# Side-chain changes in a minibinder against the protease Prp

The target, the ribosomal processing cysteine protease Prp from Bacillota: MLKVQLLRKHDEPDLADPGRVPVGILVGFKVLGHAGFAEHGQDIVCAGVSALAQGALLGLQDVLGDKVSFRKQPGYLEVELDVKDAGELAPRTVLRTLELGLLSIARAYSTYIDVAYQDID

The starting minibinder, 86 residues long: SDSEELLELLKEIMKALMQAVKEMKEDLGEGLTKEKDKAIKDLAASMGKGIVKAASEYFKDMGDKEKIKEFKDYVDDALEKIKKDN

Computed backbone of the complex, before any changes:
Amino acid sequence: MLKVQLLRKHDEPDLADPGRVPVGILVGFKVLGHAGFAEHGQDIVCAGVSALAQGALLGLQDVLGDKVSFRKQPGYLEVELDVKDAGELAPRTVLRTLELGLLSIARAYSTYIDVAYQDID
Amino acid sequence: SDSEELLELLKEIMKALMQAVKEMKEDLGEGLTKEKDKAIKDLAASMGKGIVKAASEYFKDMGDKEKIKEFKDYVDDALEKIKKDN
Repeated sequence: MLKVQLLRKHDEPDLADPGRVPVGILVGFKVLGHAGFAEHGQDIVCAGVSALAQGALLGLQDVLGDKVSFRKQPGYLEVELDVKDAGELAPRTVLRTLELGLLSIARAYSTYIDVAYQDID
Repeated sequence: SDSEELLELLKEIMKALMQAVKEMKEDLGEGLTKEKDKAIKDLAASMGKGIVKAASEYFKDMGDKEKIKEFKDYVDDALEKIKKDN
């Protein structure tokens, strides 16, 4: 099973206003799991996620250059931005594309991929 | 076929790109300047190229190079729609 984590930062809760919902923005993503082809559905999911993740990384690098923090190893890709960079129009668009694309893949191939949000400080 | 299923999945990824562009423009509303509109369009083009490049390697590995052209044409059409949607 392929695991994808969308990295998200939130405001701190405001104790004087407990009804306020903290705002979160995407700041990066992690892709963990099988990198090669195995079973039919796994091959399709790996190909789709890899294409989407590579497109996102190239888009972020085109806009932000070496401000994009990433680590790439067999079966592992992590990309992370500073919160100020992630809030800018272009990076926000890239990460929203990634989010929508991953959710679409998960709807079609729910037994091959898990998409979850990882809250970070 | 595997390559046909991959092509349909990749089209859904391009639809996600188009939807994200639409959402960003709607969020800006009257704040959508020519400079911001160009930045969004240039970004979409960069993402589309990256997706095509990565997808092409998978179609080659599957032995279906015809799907590369079909997908590239789909991406080019999608990016043209983004450019015309001001």

The site lay mainly along two helical stretches of the target, Ile44 to Val63 and Leu89 to Ile105. It was largely nonpolar, with small residues set among larger aliphatic ones and charges at Asp62, Arg92 and Arg96. The binder met it with its first two helices.

All structures and outcomes here were computed predictions, and none came from an assay. Each design was made from the template, the best design up to that point, and compared with it.

## 1. Asp2→Ala + Leu9→Met

In the binder's first helix, Asp2 hydrogen-bonded to target His40, and Leu9 lay against target Ile44, Ile105 and Tyr109. The design ranked far better and became the template. Met9 kept those contacts and added target Val45 and Gly48, while Ala2 only grazed the surface and the hydrogen bonds to target His40 disappeared. The flexible methionine may have filled the nonpolar patch more fully, but neither change was tested alone.

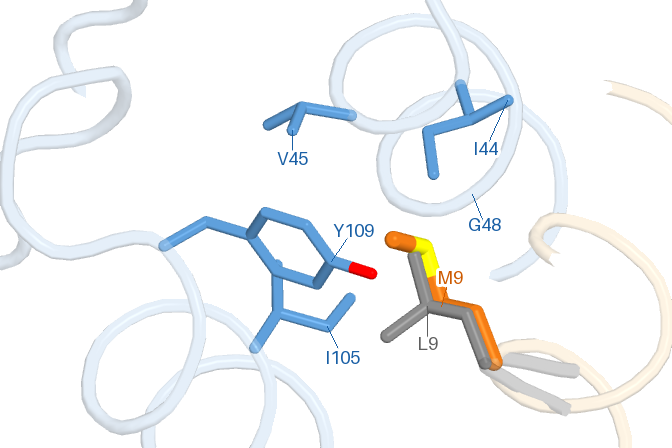
Leu9→Met beside target Ile44, Val45, Gly48, Ile105 and Tyr109, with the old side chain gray, the new one orange and target residues blue. Dashes in these pictures mark polar contacts in a single prediction; only those that persist from model to model count as bonds in the text.

## 2. Met47→Ile + Tyr58→Phe

In the second helix, binder Met47 touched target Gly55, Ala56, Val94 and Thr97. Binder Tyr58 rested on target Ala47 and Ser50, hydrogen-bonding to the serine. This pair ranked far worse. Ile47 reached only target Val94, and Phe58 kept the packing without the hydrogen bond. A shorter, branched residue at 47 probably could not span the target helices, though either change could have contributed.

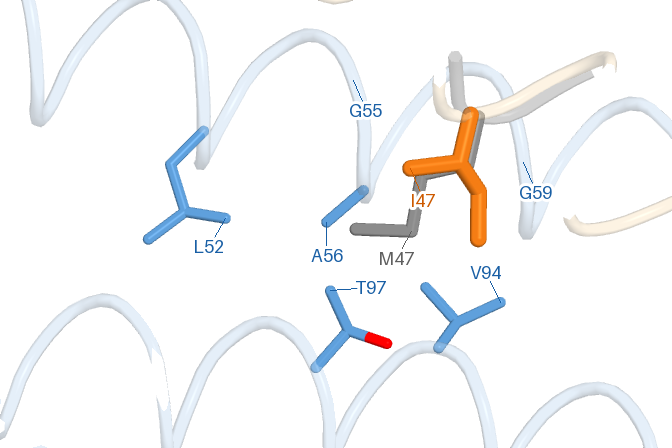
Met47→Ile with target Gly55, Ala56, Val94 and Thr97.

## 3. Ala16→His + Ala54→Gln

Binder Ala16 sat against target Leu100, and binder Ala54 against target Ala51 and Gln54. Replacing both gave a design that ranked far worse. The histidine hydrogen-bonded to target Ser104 and the new glutamine to target Ser50, but binder Met9 lost target Val45 and binder Ile13 lost target Ile105. The added bulk may have disturbed packing worth more than the new bonds.

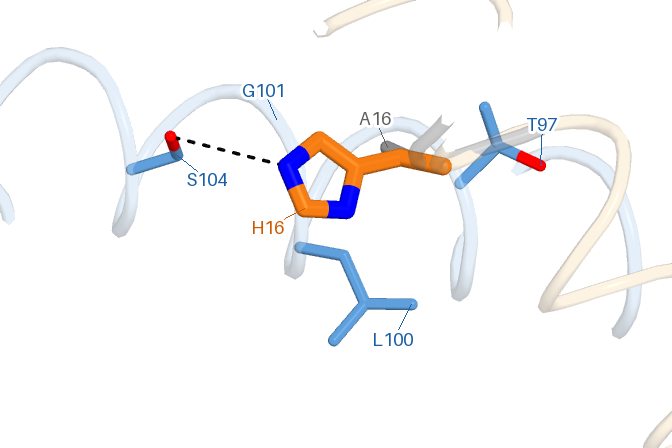
Ala16→His near target Leu100, Gly101 and Ser104.

## 4. Ala54→Val

Here binder Ala54, facing target Ala51 and Gln54, was changed alone. The ranking was about the same, and the template kept alanine. Valine touched the same residues, suggesting room for a larger group but little to gain from one.

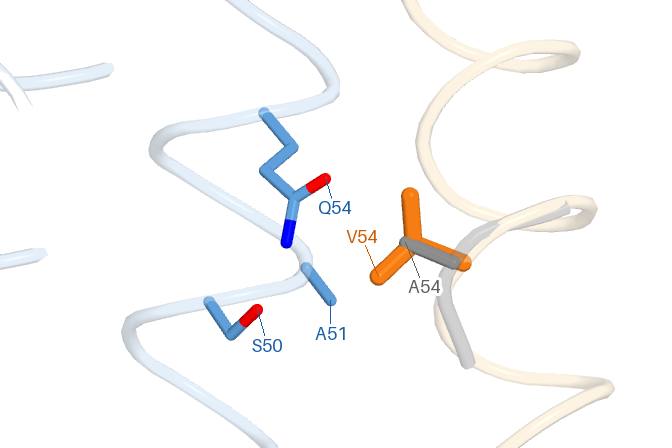
Ala54→Val opposite target Ser50, Ala51 and Gln54.

## 5. Tyr58→His

Binder Tyr58 had its ring against target Ala47 and Ser50 and a hydrogen bond to the latter. With histidine, the design ranked worse. The bond and the alanine contact survived, but packing against the serine did not. Evidently the hydrogen bond was not enough to make this smaller, more polar ring an equal substitute.

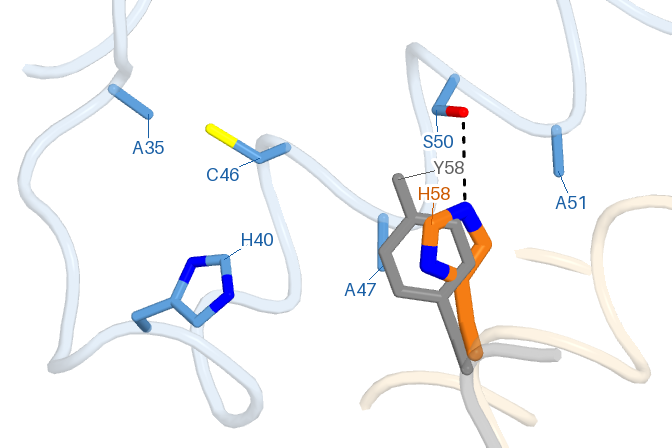
Tyr58→His with target His40, Ala47 and Ser50.

## 6. Tyr58→Phe + Asp61→Thr

Binder Tyr58 contacted target Ala47 and Ser50, whereas binder Asp61 had no lasting partner on the target. The combination ranked far worse. Phe58 retained the packing but lacked the hydrogen bond, Thr61 brushed target Gly41, and binder Met47 slipped off target Gly55. These modest differences did not readily explain so large a drop.

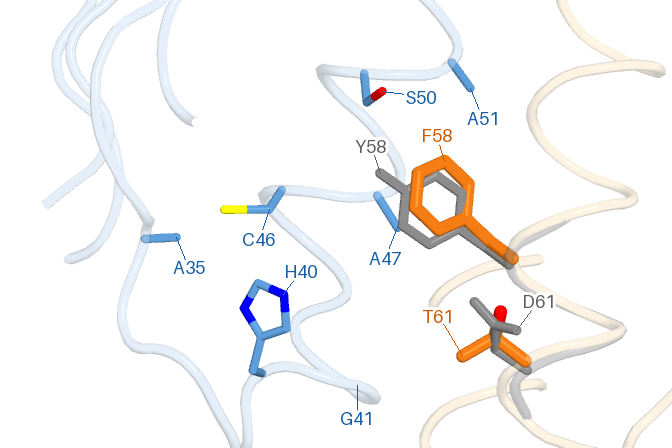
Tyr58→Phe + Asp61→Thr near target Gly41, Ala47 and Ser50.

## 7. Leu43→Ala

Leu43, in the binder's second helix, lay against target Gly59, Ala90, Thr93 and Val94. The alanine version ranked better and became the template, carrying Ala2 and Met9 with it. Ala43 touched only target Ala90 and Thr93. Binder Met47 exchanged target Gly55 for Leu98, and the first helix lost contacts with target Gly48 and Arg96. Leucine may have been crowded here, so that trimming it let the second helix settle differently.

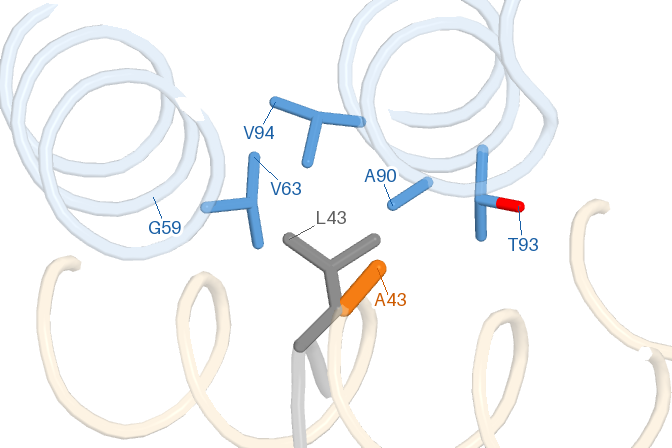
Leu43→Ala among target Gly59, Ala90, Thr93 and Val94.

## 8. Leu17→His + Met24→Val

Binder Leu17 touched target Thr97, and binder Met24 covered target Leu89, Arg92 and Thr93. The design came out about level, and neither change was kept. His17 added a hydrogen bond to the threonine, Val24 made only glancing contact, and binder Met47 shifted from target Leu98 back to Gly55. A gain may have offset a loss, or both changes may have mattered little.

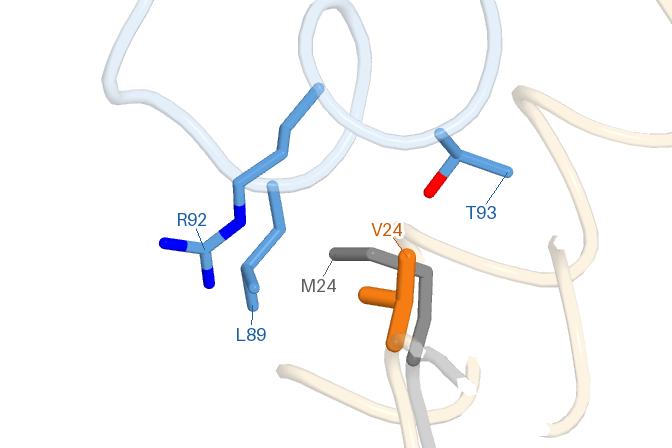
Met24→Val beside target Leu89, Arg92 and Thr93.

## 9. Tyr58→Arg

In this template, binder Tyr58 still lay on target Ala47 and bonded to target Ser50. Arginine ranked about the same and was not adopted. It kept only the alanine contact, so the serine interaction seemed dispensable here. The contacts did not explain why histidine had fared worse, although that was on a different template.

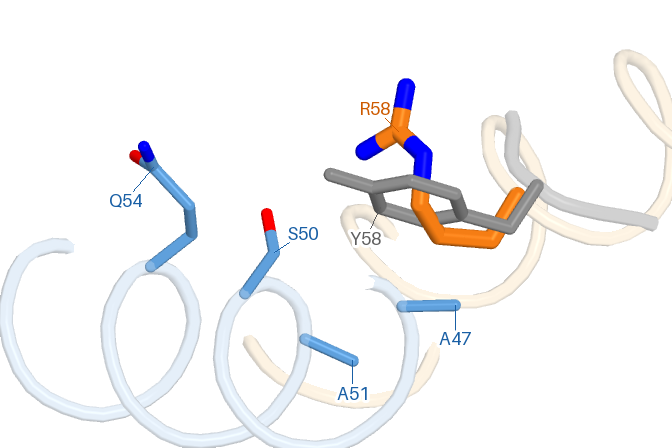
Tyr58→Arg with target Ala47, Ser50, Ala51 and Gln54.

## 10. Tyr58→Phe

This change removed only the hydroxyl through which binder Tyr58 bonded to target Ser50. The ranking hardly moved, and tyrosine stayed. Phe58 still packed against target Ala47 and Ser50, and binder Glu5 gained a hydrogen bond to target Tyr109. That cast suspicion on Met47→Ile and Asp61→Thr in designs 2 and 6, with the caveat that those designs still had Leu43.

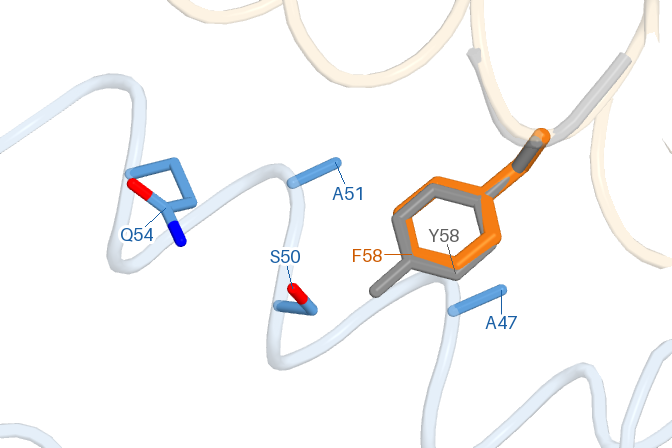
Tyr58→Phe next to target Ala47 and Ser50.

## 11. Ala20→His

Ala20, in the binder's first helix, nestled against target Arg96 and Thr97. Histidine there ranked far worse. It touched target Thr93, Arg96 and Leu100, but binder Ala16 and Gln19 both lost that leucine, and binder Ile13 lost target Ile105. The ring probably acted as a wedge, loosening the helix over several turns.

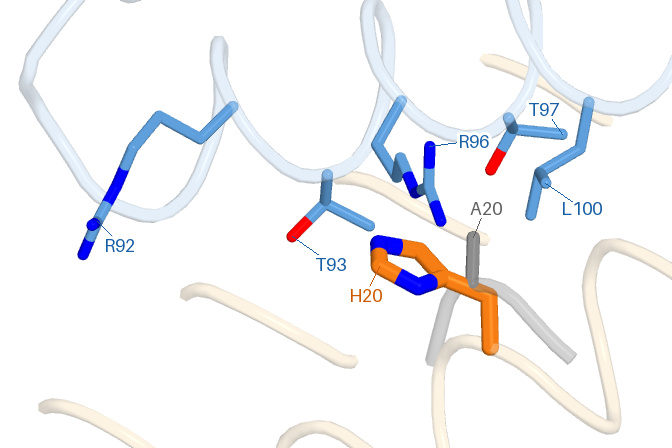
Ala20→His among target Thr93, Arg96, Thr97 and Leu100.

## 12. Ala54→Trp

Binder Ala54 now touched only target Ala51. With tryptophan the design ranked much as before, leaving the template unchanged. The indole also reached target Gln54, and binder Glu5 bonded to target Tyr109. Tolerance of such bulk suggested an open edge, making Ala16→His the likelier, though unproven, cause of the drop in design 3.

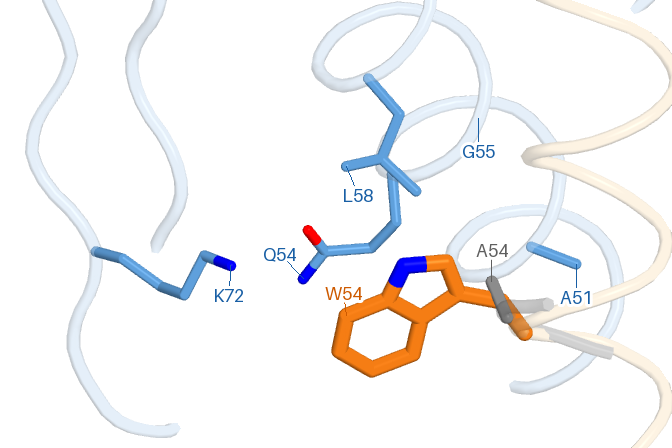
Ala54→Trp near target Ala51, Gln54 and Leu58.

## 13. Leu17→Phe + Ala20→Ile

Both binder residues contacted target Thr97, and the alanine also met target Arg96. Together the changes ranked far worse. Phe17 stayed on the threonine, while Ile20 touched target Thr97 and Leu100. Binder Ala16 and Gln19 again lost that leucine, and binder Met9 lost target Gly48. The resemblance to design 11 pointed to crowding at position 20, although Phe17 may have contributed.

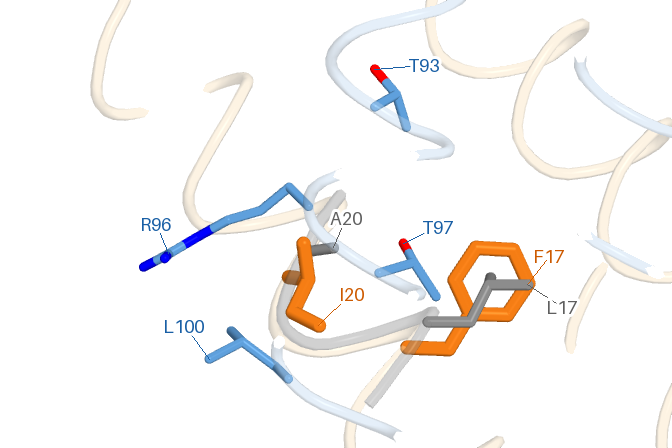
Leu17→Phe + Ala20→Ile with target Thr93, Arg96, Thr97 and Leu100.

## 14. Leu6→Phe

Near the binder's N-terminus, Leu6 leaned on target Ile44 and Ala47. Phenylalanine made no appreciable difference to the ranking and was not retained. It kept both contacts and extended to target Gly48, so leucine probably covered this patch well enough already.

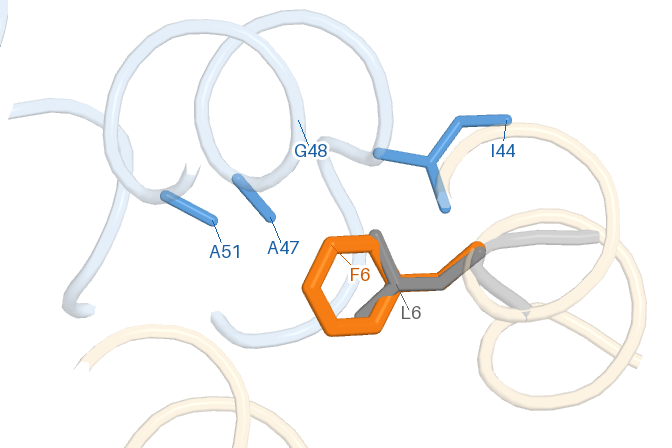
Leu6→Phe beside target Ile44, Ala47 and Gly48.

## 15. Ala2→Thr + Glu23→Gln

Binder Ala2 touched target Gln42, and binder Glu23 formed a salt bridge with target Arg96. The design ranked roughly level with the template, which stood. Thr2 kept its neighbor, and Gln23 held the arginine by a hydrogen bond. Binder Met24 also reached that arginine, while binder Leu6 lost target Ile44. The charge at 23 appeared unnecessary, at least in this pairing.

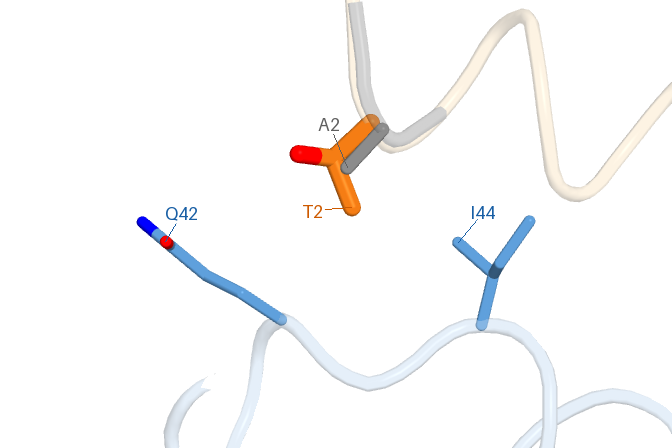
Ala2→Thr near target Gln42 and Ile44.

## 16. Met24→Val + Met47→Phe

Binder Met24 rested on target Leu89, Arg92 and Thr93, and binder Met47 on target Ala56, Val94, Thr97 and Leu98. The ranking was essentially unchanged, and neither change was carried forward. Val24 only skimmed the target, while Phe47 met target Leu52, Gly55, Ala56 and Thr97. Nearby gains included a salt bridge from binder Lys49 to target Asp62. Unlike isoleucine, phenylalanine still bridged both target helices, which may explain why it was tolerated.

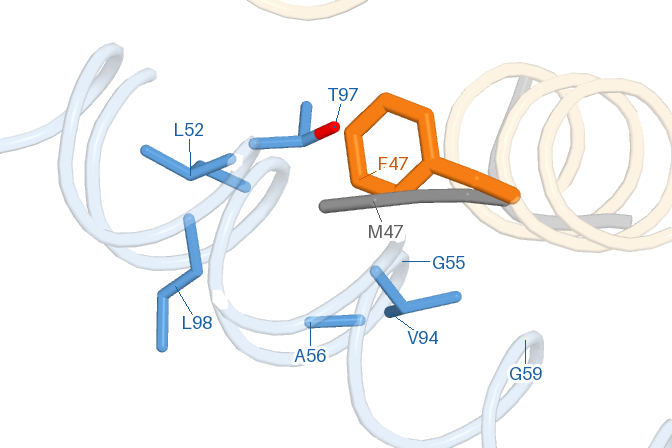
Met47→Phe among target Leu52, Gly55, Ala56 and Thr97.

## The best design and what the site favors

Design 7 was the best overall. It carried Asp2→Ala + Leu9→Met + Leu43→Ala, ranked far better than the start and had a confidently predicted interface.

Its sequence: SASEELLEMLKEIMKALMQAVKEMKEDLGEGLTKEKDKAIKDAAASMGKGIVKAASEYFKDMGDKEKIKEFKDYVDDALEKIKKDN

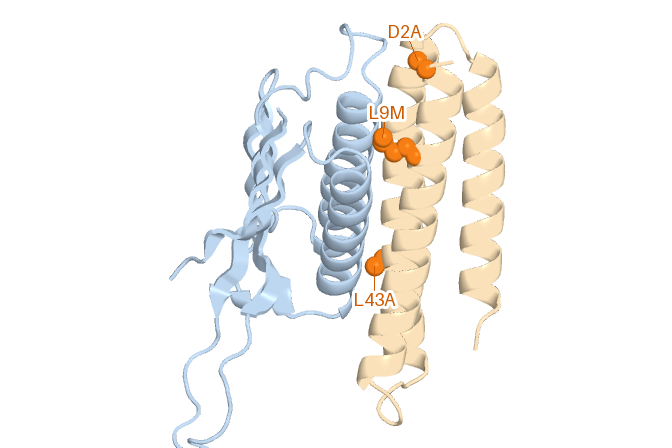
The final complex, with the target pale blue, the binder pale orange and side chains that differ from the start as orange spheres.

The predictions favor nonpolar side chains long enough to span the target's helices at binder positions 9 and 47. Methionine served at both, supported by binder Leu6, Ile13 and Ile51, and phenylalanine at 47 was tolerated in a paired change. Where the binder passes close to the target's Ala90 to Leu100 stretch, they favor alanine: at 20, at 43 and probably at 16.

Binder position 54 accepted large or small side chains, and 58 accepted tyrosine, phenylalanine or arginine. The predictions argue against bulk at 20, against histidine at 58 and, less certainly because the changes were paired, against histidine at 16, isoleucine at 47 and threonine at 61. They also suggest that a new hydrogen bond is a poor trade for packing along the first helix.